Interviewer: The target is an EthD domain-containing protein from leotiomyceta: MTFIAVAFETRQPSLSIADFTDYYDNVHVPIIKAATGSAFPQSHTRYYLKRKSSDPTHPDHALPLAFLGDAQDFDYDAIVFLTFASEAHFNEFQAKYGDPEVAAKIGASADKFILQTKLRVVGVQSPHTTTA

The starting minibinder is: MEEVYEKAEELVKLLKDGKLSKEEAIKLFKEIKKYAKDEGYSPMFINVLQQIFFAELEKKSDN

A model of the two together, with the target as the first chain:
């Protein structure tokens, strides 16, 4: 039975939204994939919060598009779904981080673009879906 | 949980300031990890501690 973890990640304050997104997609994920090898999840799906203004030059581009609640309620910039073939697969992924060399590589990369002490990760049930 | 993060950050600061050798820092970090395990902190939490600590340790090896 598949095992799904959801991560909530906050960008380094010095990064623009565009730089955060680009680094995550094009630098960080490849580092994780190389470091974890066969333990890498079946999918690593990143949902970046939409911005209040889609214009990168507008001050509101830095704010999340919040339909309900204050901007502070959404104190993260990405919601990431990690899908594993099983809980054992998820445990293998976590175990890779126990290697000091892997921890150093991933940690050095993470430090460039996220606030690691604000990282939150929670397990979720398999999706319950109702379609139109 | 914040207390353990604070201890790890203090250790990293001492390392950055040149007040600890790499060997001393690794020994102290092992004690922090043992404390966290004994207090029941999750493997995910311990992995984040390791990422923070070893990332900083690697910066010192970059001469």
């Amino acid at each position: 039975m598949t095992f799904i973890a959801v991560a909530f990640e906050t960008r380094q304050p010095s990064l623009s939204i565009a730089d955060f997104t680009d680094y995550y997609d094009n630098v960080h994920v490849p580092i994780i994939k190389a470091a974890t090898g066969s333990a890498f999840p079946q999918s690593h799906t990143r949902y970046y919060l939409k911005r209040k203004s889609s214009d990168p030059t507008h001050p509101d581009h830095a704010l999340p598009l919040a339909f309900l609640g204050d901007a502070q309620d959404f104190d993260y910039d990405a919601i990431v779904f990690l899908t594993f073939a099983s809980e054992a697969h998820f445990n293998e992924f976590q175990a890779k981080y126990g290697d000091p060399e892997v921890a150093a590589k991933i940690g050095a990369s993470a430090d460039k673009f996220i606030l690691q002490t604000k990282l939150r990760v929670v397990g979720v049930q398999s999706p319950h879906t109702t379609t139109a | 949980m914040e207390e353990v993060y604070e201890k790890a950050e203090e250790l990293v600061k001492l390392l950055k300031d040149g007040k600890l050798s790499k060997e001393e820092a690794i020994k102290l970090f092992k004690e922090i990890k043992k404390y966290a395990k004994d207090e029941g902190y999750s493997p995910m939490f311990i992995n984040v501690l390791q990422q923070i600590f070893f990332a900083e340790l690697e910066k010192k090896s970059d001469n």

Designer: None of these binders has been made or tested; all structures and binding effects are predictions.

Interviewer: The first step is Y5F/P43L/Q51R. What do the original residues touch?

Designer: Binder Y5 rests on target T117, and P43 grazes Q94. Q51 contacts target Y97, A103 and G107 and hydrogen-bonds to Q116. The calculation strongly disfavors the trio. It yields no reliable pose, and no single mutation can be blamed.

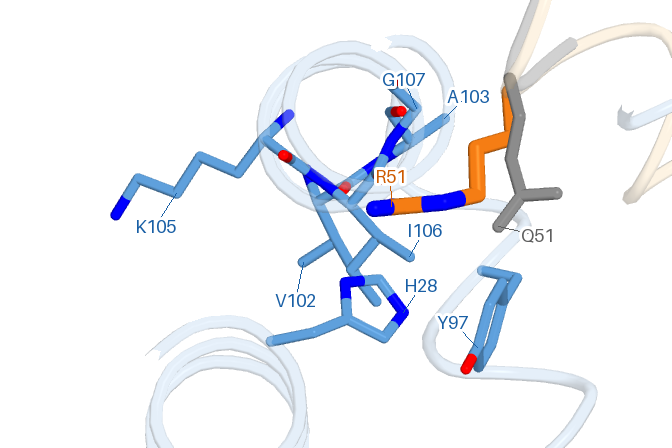
Q51R overlaid on the template's pose near target Y97, A103 and G107, with the old side chain gray, the new one orange and target residues blue. Each close-up shows one of several predicted models, with close polar atoms joined by dashes; a bond that most other predictions lack is treated as absent in the text.

Interviewer: What about F54H, on the binder's third helix?

Designer: F54 lies against target P100 and A104. Histidine ranks far worse, with uncertain placement. A smaller, more polar ring probably suits that nonpolar patch poorly.

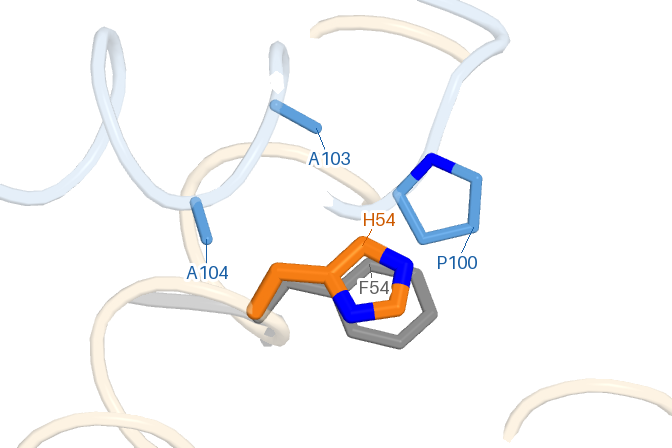
F54H overlaid on the template's pose beside target P100, A103 and A104.

Interviewer: And F54L/E58S?

Designer: This replaces the same ring, plus binder E58, which brushes target A104. The pair is predicted to impair binding severely and gives no dependable pose.

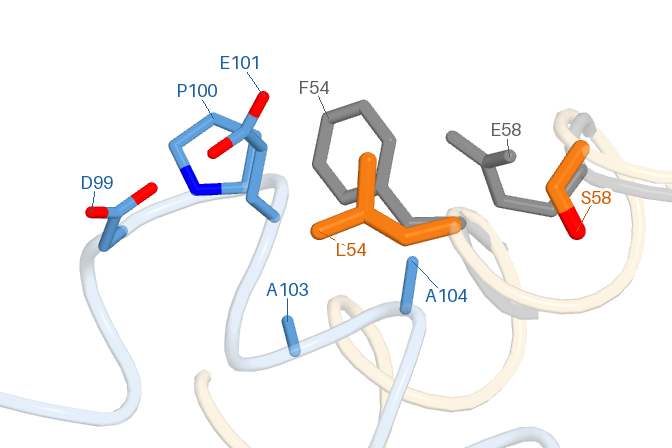
F54L/E58S overlaid on the template's pose near target P100 and A104.

Interviewer: How does F54L fare alone?

Designer: Only the ring against target P100 and A104 changes. The variant is far inferior by the score, again without a trustworthy pose. Hydrophobicity seems insufficient here; a broad, flat side chain may matter.

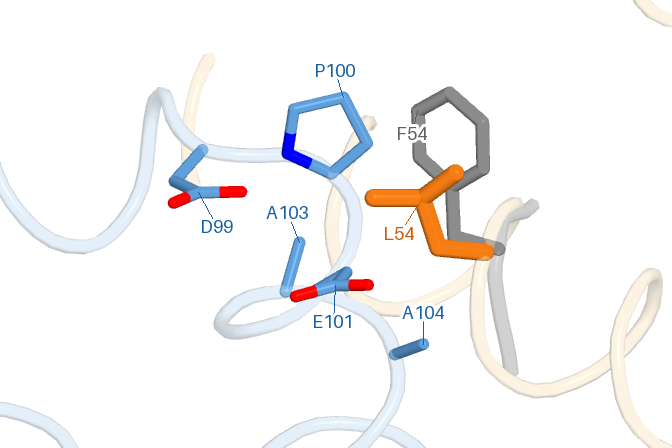
F54L overlaid on the template's pose near target P100, A103 and A104.

Interviewer: Next is M44L.

Designer: Binder M44 nestles against target F90, Q94 and V121. Leucine ranks worse, and the pose is unsettled. Its shorter, branched side chain may not reach as far.

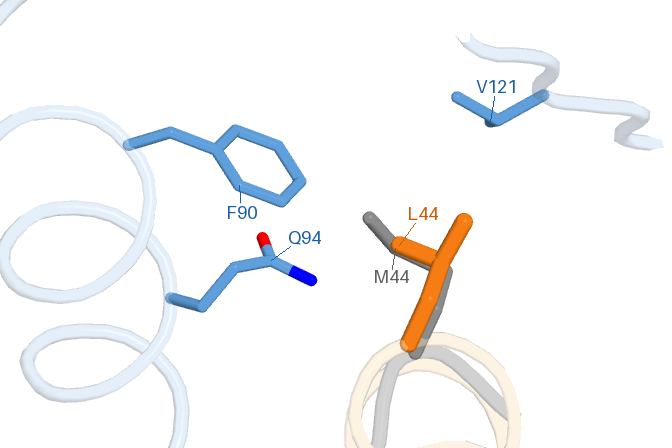
M44L with target F90, Q94 and V121.

Interviewer: What happens with Q50L/A55M/E58L?

Designer: Binder Q50 hydrogen-bonds to target Y97's backbone and touches A103, A55 sits against G107 and A108, and E58 skims A104. The calculation disfavors the combination and cannot place it reliably. Losing the hydrogen bond or crowding position 55 could be responsible.

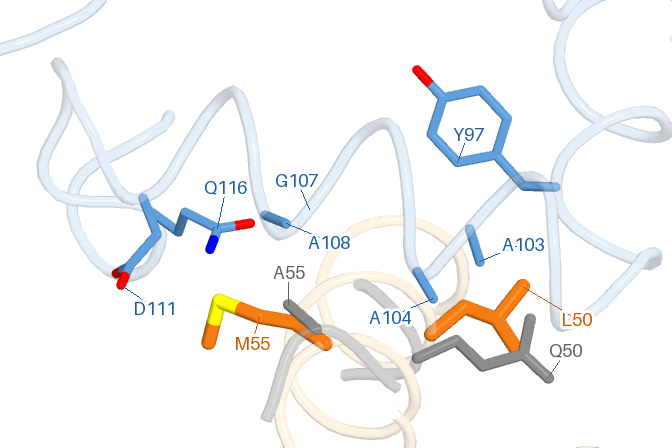
A55M and Q50L near target Y97, A103, G107 and A108.

Interviewer: And F54Y?

Designer: It adds a hydroxyl to the ring facing target P100 and A104. This is predicted to boost binding greatly and becomes the template. Y54 keeps both contacts and adds A103, although binder K59 loses its salt bridge to target D111. The longer aromatic side chain probably covers the patch better.

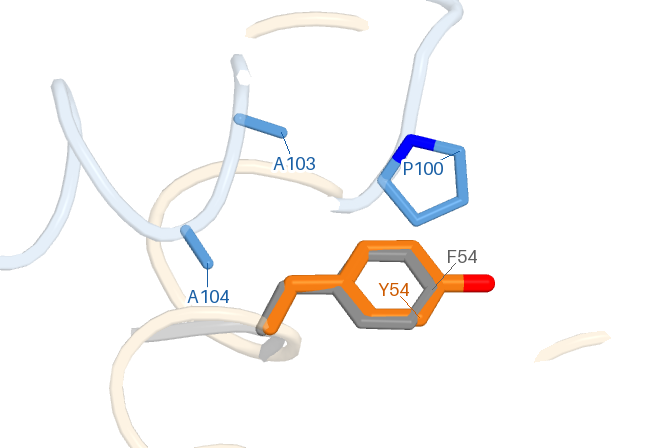
F54Y against target P100, A103 and A104.

Interviewer: On that template, what does Q51H do?

Designer: Binder Q51 lies against target Y97, A103 and G107. Histidine ranks far worse, with no firm pose to explain why.

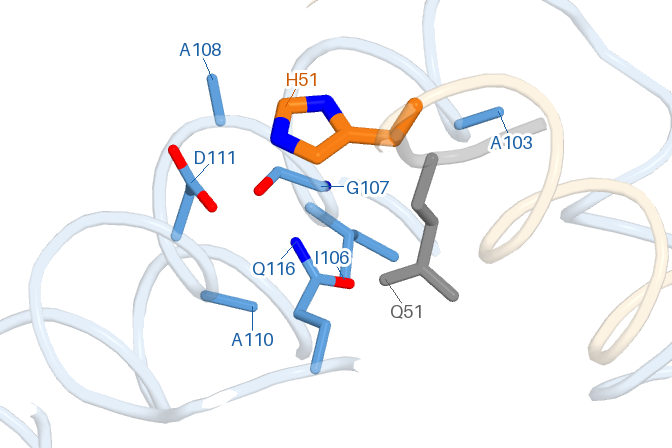
Q51H near target A103, I106, G107 and Q116.

Interviewer: Suppose it comes with others, as M1E/P43E/Q51H.

Designer: Besides Q51's contacts, binder M1 lightly touches target R120, and P43 grazes Q94. The set is inferior by the score. Yet E1 forms a salt bridge with R120, E43 leans on Q94, and H51 adds I106 and a hydrogen bond to Y97's backbone. Binder Q50 shifts its bond from that backbone to G98's. These contacts don't explain the decline.

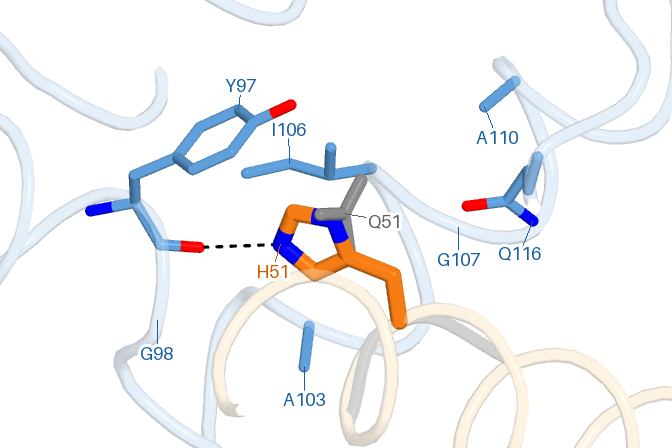
Q51H among target Y97, A103, I106 and G107.

Interviewer: What about K59R?

Designer: Binder K59 now only brushes target D111. Arginine ranks about the same, so the template stays. It restores the salt bridge, which apparently adds little.

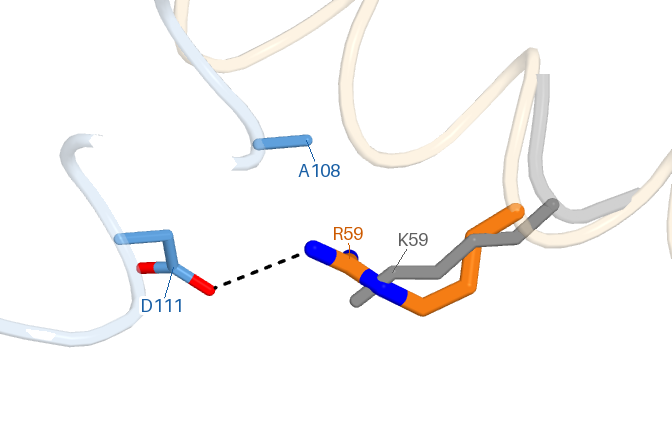
K59R beside target A108 and D111.

Interviewer: Then Y5L/N47L?

Designer: Binder Y5 rests on target T117, while N47 hydrogen-bonds to Q94's backbone and contacts Y97. The pair is predicted to diminish binding sharply, and its placement is unreliable. Leucine's side chain cannot make that bond, but losing the tyrosine may also matter.

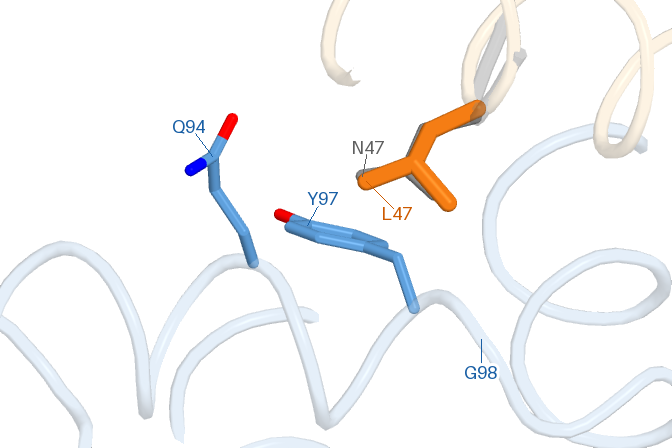
N47L near target Q94, Y97 and G98.

Interviewer: How about E9D/V48T?

Designer: Binder E9 skims target T117, and V48 sits against Q116. This ranks far worse. D9 has no lasting target contact, T48 still meets Q116, and binder K59 regains its bridge to D111. Such small contact changes leave the large drop unexplained.

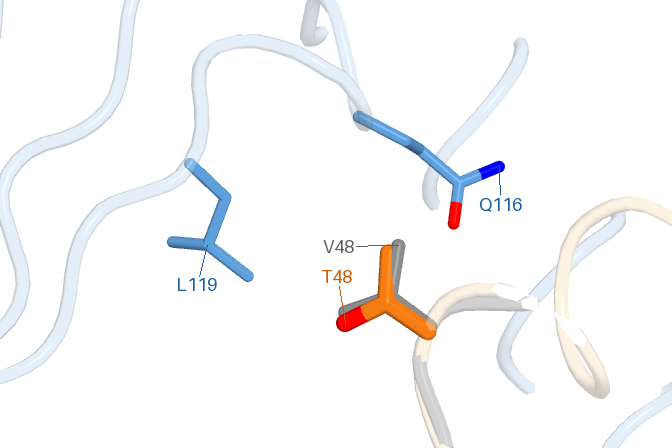
V48T beside target Q116 and L119.

Interviewer: What does P43E/E58A do?

Designer: Binder P43 grazes target Q94, and E58 now rests on A104. The calculation favors the pair, which becomes the template. E43 settles against Q94, while A58 hardly reaches A104. Fuller contact with Q94 or removing a charge beside a nonpolar patch might help, but neither mutation is isolated.

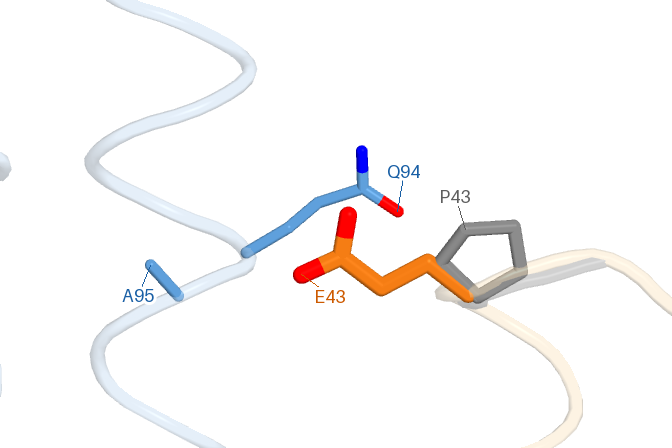
P43E beside target Q94 and A95.

Interviewer: And M44W/Q51H/K60Q?

Designer: Binder M44 contacts target F90, Q94 and V121, with a backbone hydrogen bond to Q94. Q51 meets Y97, A103 and G107, and K60 has no steady partner. Together the mutations are predicted to improve binding, and all carry forward.

W44 keeps methionine's contacts and adds target L82, F93 and Y97. H51 gains I106 and bonds to Y97's backbone, while Q60 stays free. Binder Q50 loses its bond to Y97, and V48 eases off Q116. Tryptophan plausibly fills a hydrophobic pocket, though the credit belongs to the set.

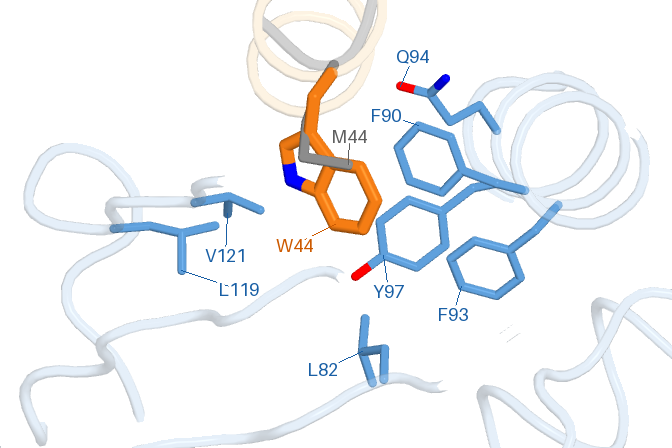
M44W among target L82, F90, F93, Y97 and V121.

Interviewer: Next comes Q50K/H51L/A55S.

Designer: Binder Q50 hydrogen-bonds to target G98's backbone, H51 to Y97's, and A55 lies against G107 and A108. The score is essentially unchanged, so the template stands. K50 keeps the G98 bond, L51 keeps histidine's packing without its hydrogen bond, and S55 adds A104. Binder E43 gains a bond to Q94, while W44 loses its own and its L82 contact. Gains and losses may cancel.

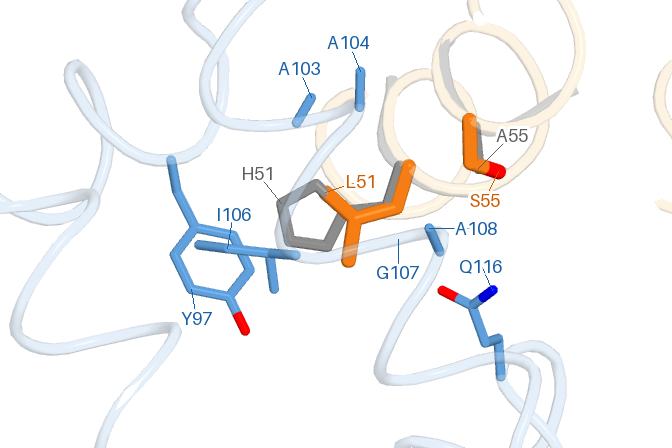
H51L and A55S near target Y97, A104, I106 and G107.

Interviewer: And E43R/N47M/V48R?

Designer: Binder E43 leans on target Q94, N47 bonds to Q94's backbone and touches Y97 and G98, and V48 grazes Q116 and L119. The calculation heavily disfavors this set. R48 hydrogen-bonds to Q116 and contacts L119, but R43 only skims N91 and Q94, and M47 lacks the backbone bond. Binder W44 also loses L82 and its bond to Q94. The longer side chains may unseat the helix.

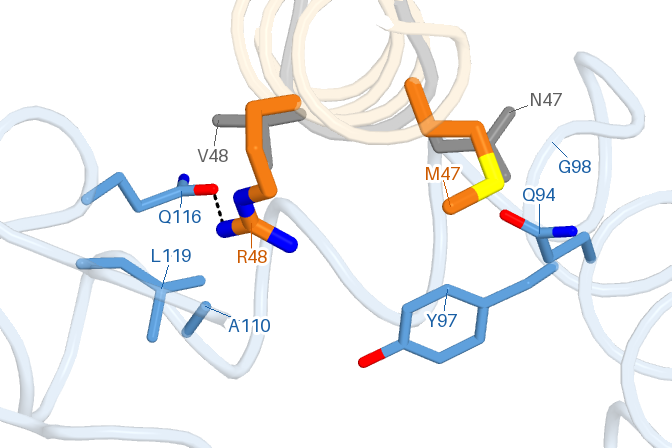
N47M and V48R near target Q94, Y97, Q116 and L119.

Interviewer: Which design is best overall?

Designer: The template carrying P43E/M44W/Q51H/F54Y/E58A/K60Q, which ranks far better than the start and has a confidently predicted interface: MEEVYEKAEELVKLLKDGKLSKEEAIKLFKEIKKYAKDEGYSEWFINVLQHIFYAELAKQSDN

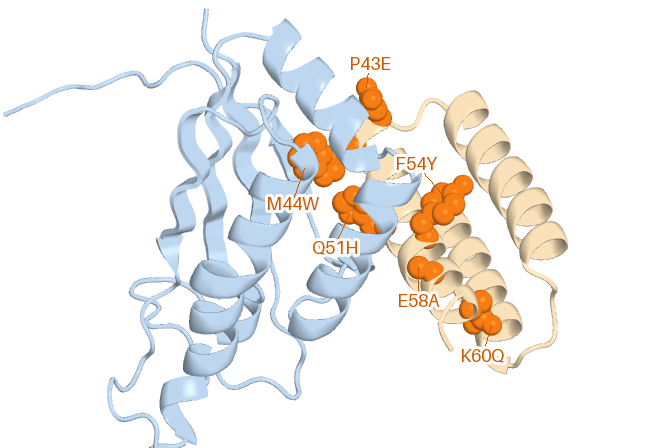
The final complex, target pale blue and binder pale orange, with side chains that differ from the start as orange spheres.

Interviewer: What does this target want from a binder?

Designer: The predictions favor a helix laid along the target's helical surface from F90 to A108. The clearest preference is tyrosine at binder position 54, over target P100, A103 and A104; leucine and histidine fare badly there. Position 44 accepts a large aromatic among target L82, F90, F93 and V121, while leucine is disfavored.

Evidence from combined mutations suggests keeping a hydrogen-bond donor at binder 47 for target Q94's backbone and a small residue at 55 against G107 and A108. Glutamate at 43 with alanine at 58 is favored as a pair. Position 51 packs between target Y97 and G107, but depends on context: histidine is disfavored alone and appears in the best design alongside W44.

The predictions argue against trading the polar backbone contacts for hydrophobic bulk, and show no clear reward for adding salt bridges to target D111 or R120.